Q: A loop tryptophan stands out in this largely helical site on an M48 family metallopeptidase from Bacillaceae. The binder is a nanobody.

The target sequence is MQIGGQTPVLLVQKYGVENPAVDVRLMKARWGSALTDKKMILLNAELIKAPKYCIDYVVLHELIHFKYNDHSEKFYQMLYSLMPDWEKRKAILDEEIVKDL

The starting nanobody is EVQLVESGGGLVQPGGSLRLSCAASGFLFRVYYMSWVRQAPGKGLEWIGRIGFTGRTKYNPSLESLVTISRDNSKNTLYLQMNSLRAEDTATYYCAREFDDGHSVLRGEYDYWGQGTTVTVSS

The predicted pose of the binder on its target:
Amino acid sequence: MQIGGQTPVLLVQKYGVENPAVDVRLMKARWGSALTDKKMILLNAELIKAPKYCIDYVVLHELIHFKYNDHSEKFYQMLYSLMPDWEKRKAILDEEIVKDL
Amino acid sequence: EVQLVESGGGLVQPGGSLRLSCAASGFLFRVYYMSWVRQAPGKGLEWIGRIGFTGRTKYNPSLESLVTISRDNSKNTLYLQMNSLRAEDTATYYCAREFDDGHSVLRGEYDYWGQGTTVTVSS
Repeated sequence: MQIGGQTPVLLVQKYGVENPAVDVRLMKARWGSALTDKKMILLNAELIKAPKYCIDYVVLHELIHFKYNDHSEKFYQMLYSLMPDWEKRKAILDEEIVKDL
Repeated sequence: EVQLVESGGGLVQPGGSLRLSCAASGFLFRVYYMSWVRQAPGKGLEWIGRIGFTGRTKYNPSLESLVTISRDNSKNTLYLQMNSLRAEDTATYYCAREFDDGHSVLRGEYDYWGQGTTVTVSS
């Protein structure tokens, strides 16, 4: 639990995003995916190598797609509001975790 | 429309310094990794360095002592400071945006490039 003691699912509930199914797959080129028409998110099994707060970022990112399907300014406004340090978490994934794959 | 426009090139004497700028528009600059790349006449592309959205930089080891990359997110501008310039630094300098669709493991691929600015180091 990384954001004020709340999970990413709890953080998005006030925006009308219901609990989606979560599935884990070994994925070749992605950290995660939102299958909004199926009310599901997919997470890359390789995320087990990352700190939990990085995994929370990936989960939140995919959950926000249930509200904003693209990476618009509104998407980032919501992301920043719910997880103010998301950029640091993304940078760790991009720059440190990828290096160890 | 994504645009990257480099400026600040020109003629400079050996040993001199020069600061290049890259003005970005049409995308949310502050969340993208950005790079500088150069191409000397008749040569291939040479990667100079990369700067992340937190300001962390990584450089081509052969150029690390000569260059500094910075960014100003409030001005949507990327910078390249070059010092102690030599004739071999004569090149067209490009800024480039790293591809990032929000979901992918980043692979160092560039989806948009500027037109370049030419630096000539000559006495």

How are its variants judged?

A: Every effect rests on a model's rating of a predicted interface, so structures and outcomes alike are computed, not measured. Each variant is made from the best design so far, the template, and compared with it. Mutations are always in the binder, and numbering runs sequentially along each chain, with no antibody scheme.

Q: In Y33R/G102R, CDR1's Tyr33 starts out hydrogen-bonded to target Asp94 and Glu95, and the backbone of CDR3's Gly102 to target His61. If built, would this variant outbind the template?

A: Probably not; it is predicted to fall far short. No reliable pose emerges, so there are no new contacts to interpret. Arginine might seem suited to two acidic neighbours, but either mutation could be responsible.

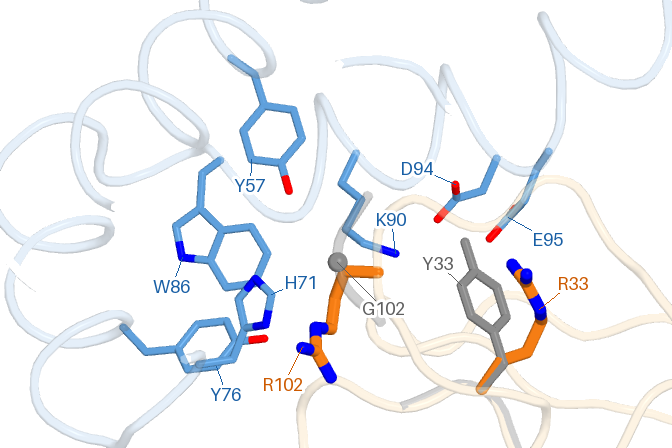
Y33R/G102R laid onto the earlier pose near target Tyr57, Asp94 and Glu95, with old side chains gray, new ones orange and target residues blue. The close-ups each come from a single predicted structure, whose polar contacts are dashed; some don't hold up in repeat predictions, and the text doesn't count them.

Q: V31I/R107D changes a valine lying against target Tyr76 and Trp86, and an arginine with no steady partner. Is that likely to hurt the interaction?

A: Yes, the prediction is weaker binding. The nanobody cannot be placed with confidence, which leaves open whether the extra bulk or the reversed charge matters.

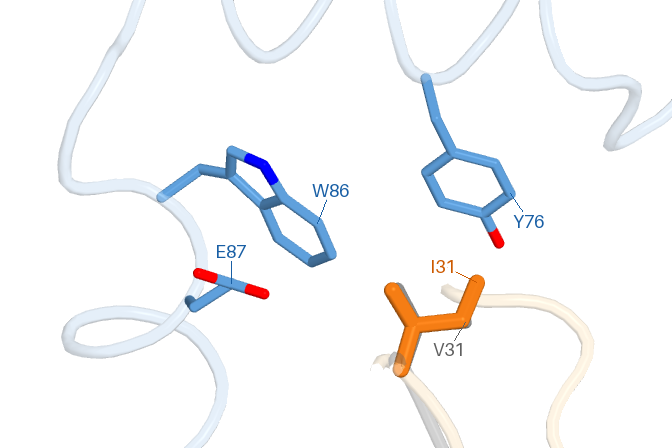
V31I beside target Tyr76, Trp86 and Glu87.

Q: G102S alone adds a small side chain where the binder's backbone bonds to target His61. Should I worry about binding?

A: Yes, it is predicted to worsen, again with an uncertain pose. Glycine allows backbone shapes that other residues resist, and this loop may need one.

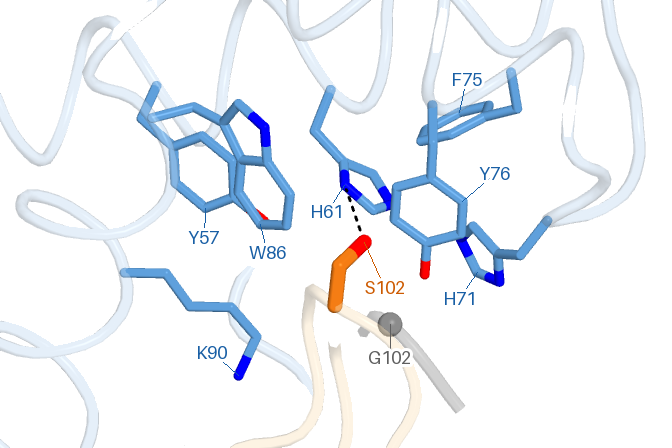
G102S among target Tyr57, His61, His71 and Tyr76.

Q: Binder His103 touches target Arg30, hydrogen-bonds to Glu62 and His65, and pairs backbones with that loop tryptophan, Trp31. Is binding enhanced by H103L?

A: Yes, enhanced in the prediction, and this becomes the template. Leucine keeps the backbone bond and nestles among target Trp31, Gly32, Tyr57, Val58, His61 and Glu62. Filling this partly nonpolar pocket seems worth more than histidine's polar bonds.

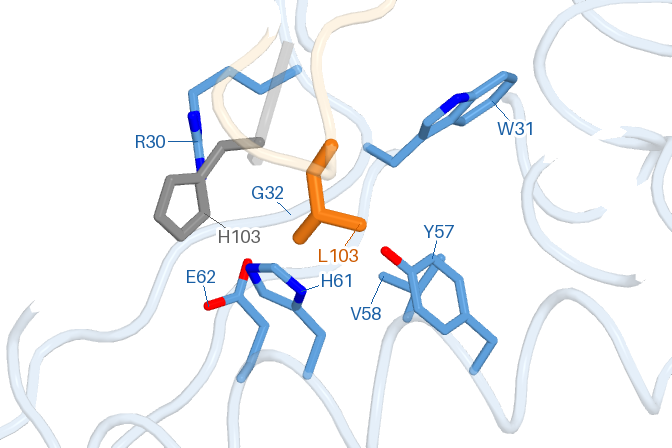
H103L among target Trp31, Tyr57, Val58, His61 and Glu62.

Q: F29L/V31F alters a phenylalanine with no lasting contact and the valine against target Tyr76 and Trp86. Would it beat the template?

A: Probably not; they are predicted to be even, so the template stays. Binder Phe31 meets the same two rings, while Tyr33 loses its hydrogen bond to target Glu95. The larger side chain finds no additional partner.

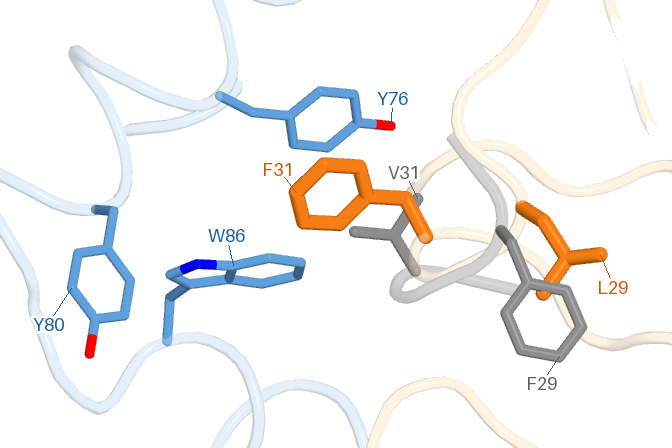
F29L/V31F near target Tyr76, Tyr80 and Trp86.

Q: Binder Val105 pairs backbones with target Ala29 and rests on Ala29, Arg30 and Trp31. Is V105G likely to hurt?

A: No, the modelled interaction stays about the same, and the mutation is not kept. The glycine backbone bonds to target Asp94 instead. Binder Leu103 loses its bond to target Trp31, but Ser104 gains one, so a rearranged loop may compensate.

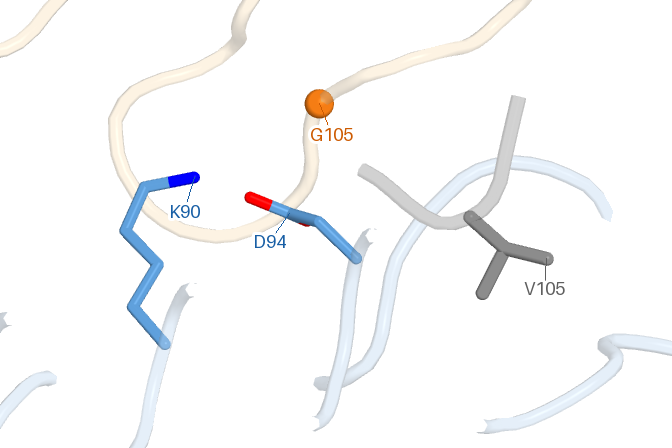
V105G near target Lys90 and Asp94, with the old binder laid onto the new pose.

Q: Y33N/G102H replaces the tyrosine bonded to target Asp94 and Glu95, and the glycine whose backbone now bonds to target Tyr57. Is there cause for worry?

A: Yes, binding is predicted to worsen. Binder His102 keeps the backbone bond and adds contacts with target His61, His71, Tyr76 and Lys90, but Asn33 only grazes Asp94. Those additions may not repay the loss of tyrosine's reach or glycine's flexibility.

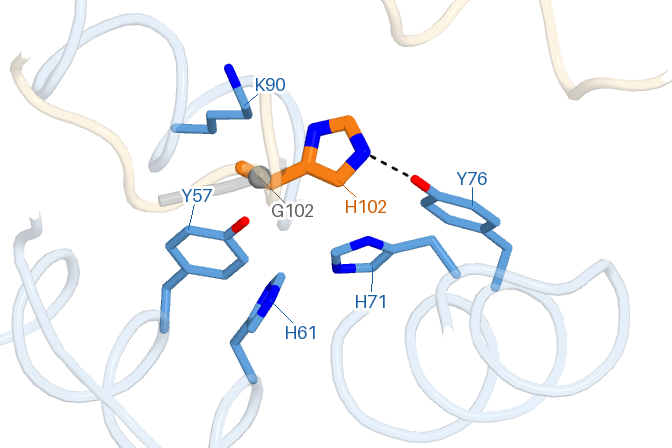
G102H among target Tyr57, His61, His71, Tyr76 and Lys90.

Q: The binder's own Arg30 hydrogen-bonds to target Tyr80 and forms a salt bridge with Glu87, while binder Val31 meets Tyr76 and Trp86. Does R30F/V31L enhance binding?

A: No, predicted binding is diminished. Leucine keeps both aromatic partners, but phenylalanine hardly reaches target Tyr80 or Glu87. Losing arginine's polar contacts is a plausible cause, though the pair doesn't isolate it.

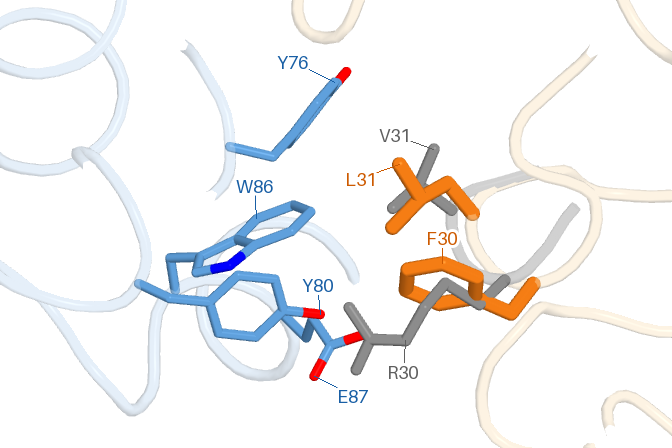
R30F/V31L beside target Tyr76, Tyr80, Trp86 and Glu87.

Q: L28I/L106V changes leucines that touch target Tyr76 and Ala29, respectively. Once built, would it bind better than the template?

A: Most likely, yes, by the prediction, and both mutations carry forward. Binder Ile28 spreads across target Ser72, Glu73 and Tyr76, whereas Val106 only brushes Ala29. Binder Arg30 also moves its salt bridge from target Glu87 to Glu73. A better seated CDR1 may explain the gain, but neither mutation can take sole credit.

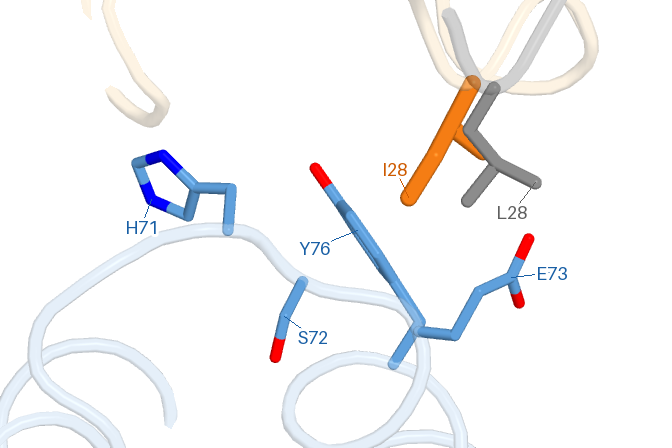
L28I beside target His71, Ser72, Glu73 and Tyr76.

Q: Binder Tyr33 both lies against target Asp94 and Glu95 and hydrogen-bonds to them. Would Y33L harm the interaction?

A: Yes, it is expected to harm it badly. Leucine scarcely meets either acid. It is shorter and has no polar tip, which probably makes it a poor partner for this charged stretch of helix.

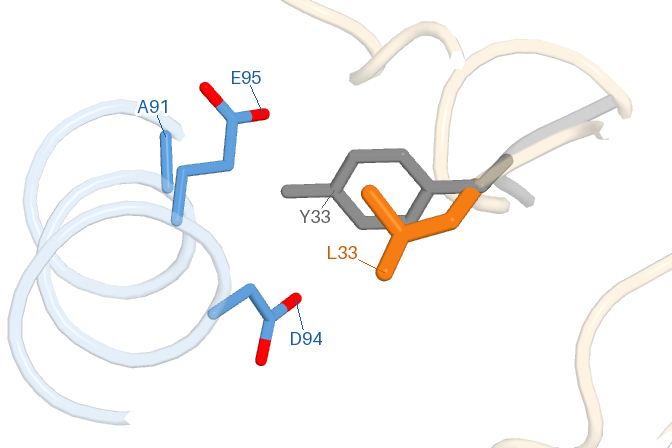
Y33L facing target Ala91, Asp94 and Glu95.

Q: Y33F keeps the ring that lies against those acids and removes the hydroxyl. Should I be concerned?

A: Yes, binding is predicted to worsen sharply. Phenylalanine still rests on target Asp94 and Glu95 but cannot hydrogen-bond to them. Since the packing survives, this points to the hydroxyl as a major part of tyrosine's value.

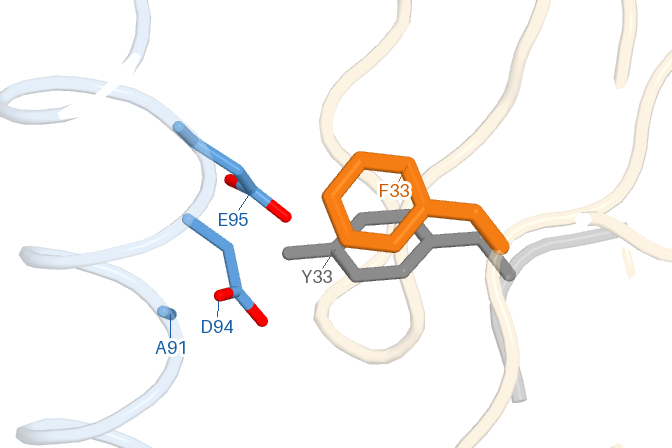
Y33F facing target Ala91, Asp94 and Glu95.

Q: V31M/F53E changes the valine on target Tyr76 and Trp86, plus a CDR2 phenylalanine on target Glu87, Lys90 and Ala91. Is binding enhanced?

A: No, greatly diminished in the model. Methionine keeps valine's partners and adds target Lys90. Glutamate forms a salt bridge with that lysine, but also sits close to target Asp94 and Glu95. Repulsion from those acids may outweigh the bridge, although methionine could contribute to the loss.

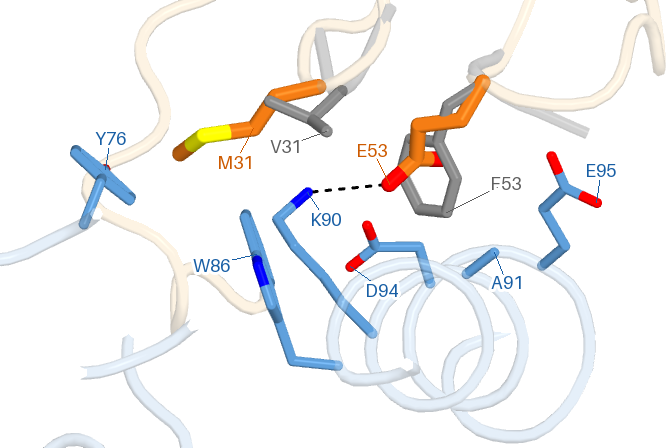
V31M/F53E near target Trp86, Lys90, Asp94 and Glu95, with the old binder laid onto the new pose.

Q: Y33N/D100W replaces the tyrosine bonded to the target's acid pair and an aspartate that bridges to target Lys90 while lying near Asp94. Would this variant beat the template?

A: Probably not; its predicted binding falls far below, with no dependable pose. Removing two sets of polar contacts to one helix may cost much more than relieving the like charges returns.

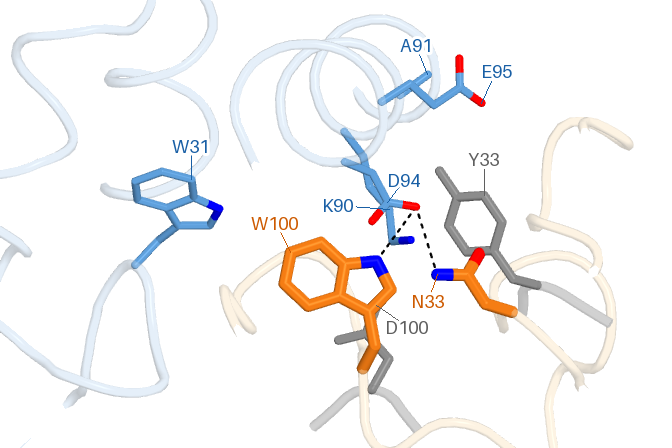
Y33N/D100W near target Trp31, Lys90, Asp94 and Glu95.

Q: F53L/V105I changes the phenylalanine on target Glu87, Lys90 and Ala91, and the valine along target Ala29, Arg30 and Trp31. Is it likely to hurt?

A: No, it is predicted to help, and both mutations enter the template. Binder Leu53 sits against target Trp86, Glu87 and Lys90. Binder Ile105 keeps valine's contacts and reaches target Leu101, while the Gly102 backbone gains a bond to target Lys90. Both side chains may fit more closely, but their shares can't be separated.

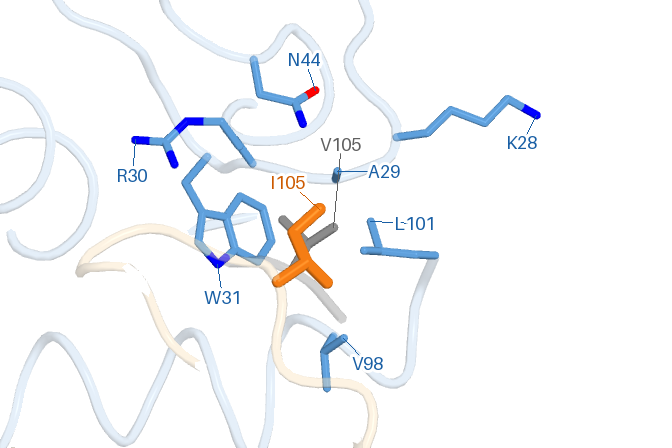
V105I among target Ala29, Arg30, Trp31, Val98 and Leu101.

Q: L103F puts a ring where leucine fills the pocket lined by target Trp31, Tyr57, Val58 and His61. Should that worry me?

A: Yes, a large drop in binding is predicted. Phenylalanine keeps the same neighbours and backbone bond, so its own contacts don't explain the drop. Elsewhere, binder Gly102 lets go of target Lys90, and Ile105 of target Leu101, suggesting that the rigid ring shifts the loop.

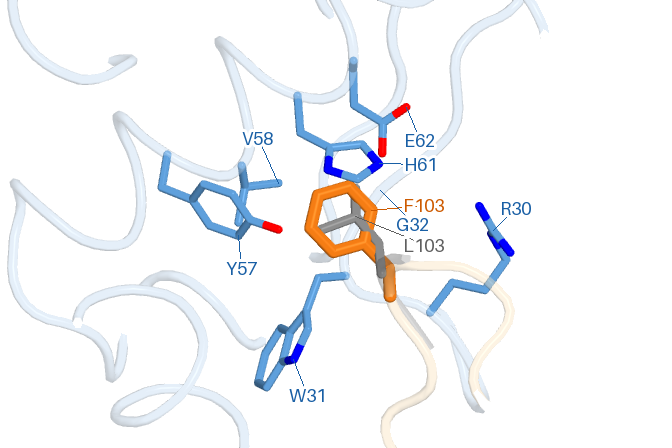
L103F among target Trp31, Tyr57, Val58, His61 and Glu62.

Q: L103Y/R107W changes that same pocket leucine and an arginine lacking a steady contact. Does it strengthen binding?

A: No, computed binding is much weaker. Tyrosine hydrogen-bonds to target His65 but loses the Trp31 backbone bond and the packing against Tyr57, Val58 and His61. The new tryptophan lies on target Asp94 and Glu95. Its effect is unknown, but the result fits a pocket that prefers leucine to rings.

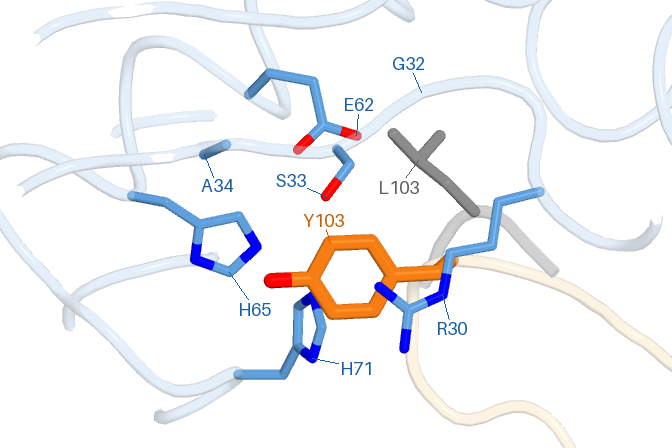
L103Y near target Arg30, Gly32, Glu62 and His65.

Q: V31N/V106I alters the valine on target Tyr76 and Trp86 and another with no consistent partner. If made, would it outdo the template?

A: Probably not; it is expected to trail far behind. Asparagine still touches both rings, and isoleucine meets target Asp94. Burying a polar amide against aromatic surfaces could be costly, though the isoleucine may also disturb CDR3.

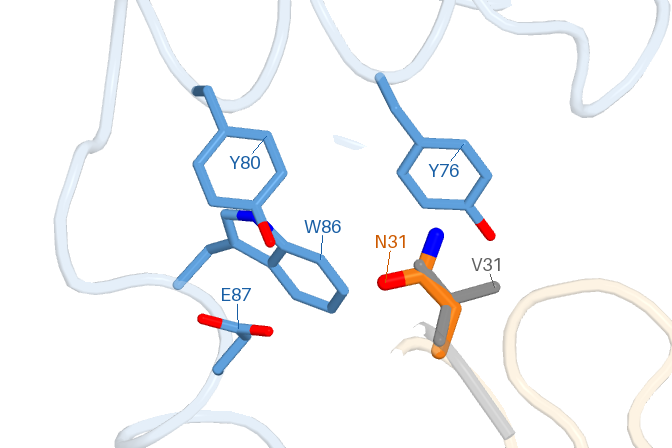
V31N beside target Tyr76, Tyr80, Trp86 and Glu87.

Q: R50N/R107E removes two arginines, the first just skimming target Glu95 and the second without a stable contact. Would the interaction suffer?

A: Yes, severely, according to the prediction. Binder Asn50 finds no steady partner, and Glu107 makes only glancing contact with target Asp94. Direct contacts explain little here. A more negative binder may be repelled by the acidic helix, or the arginines may support the binder's own loops.

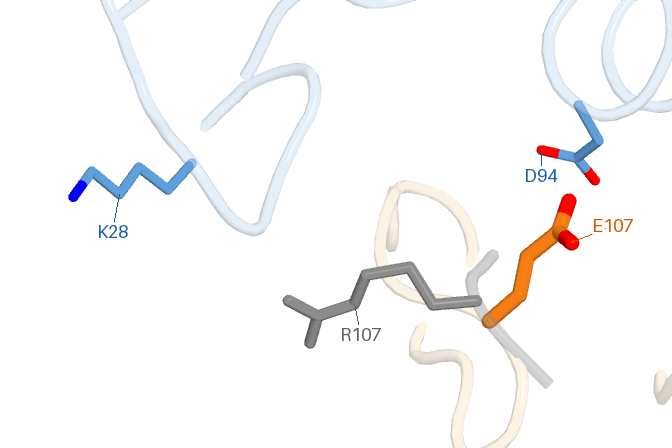
R107E near target Lys28 and Asp94.

Q: Which design comes out best overall?

A: The one carrying L28I/F53L/H103L/V105I/L106V. It is predicted to bind far better than the start, with a confidently modelled interface.

Its sequence is EVQLVESGGGLVQPGGSLRLSCAASGFIFRVYYMSWVRQAPGKGLEWIGRIGLTGRTKYNPSLESLVTISRDNSKNTLYLQMNSLRAEDTATYYCAREFDDGLSIVRGEYDYWGQGTTVTVSS

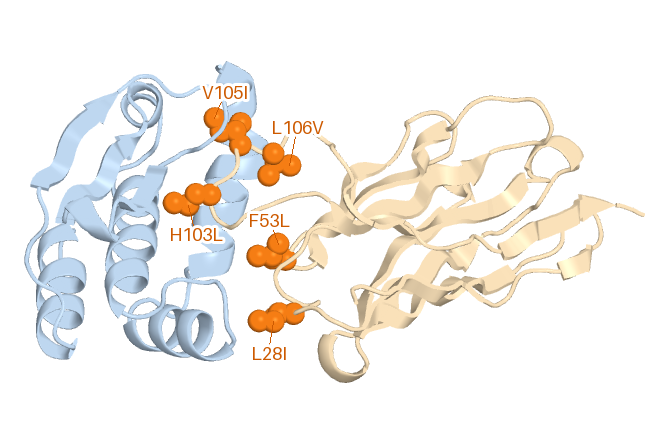
The whole final complex, with the target pale blue, the binder pale orange and side chains that differ from the start as orange spheres.

Q: What does this target want from a binder?

A: In CDR3, the predictions favor leucine at 103, filling the pocket beside target Trp31, and a flexible glycine at 102. Isoleucine suits 105, pairing backbones with target Ala29, although glycine is tolerated there in an earlier template. Binder Asp100 and Asp101 supply salt bridges to target Lys90 and Arg30, respectively.

In CDR1 and CDR2, they favor tyrosine at 33, with its hydroxyl available to target Asp94 and Glu95. Branched nonpolar side chains at 28, 31 and 53 cover the surface around target Tyr76 and Trp86, though that evidence comes from paired mutations. Binder Arg30 pairs with target Glu73, and binder Arg56 with target Glu95 and Glu96.

The predictions argue against rings at 103, side chains at 102 and losing the hydroxyl at 33. More tentatively, they disfavor a polar residue at 31 and added negative charge facing the target's acidic helix.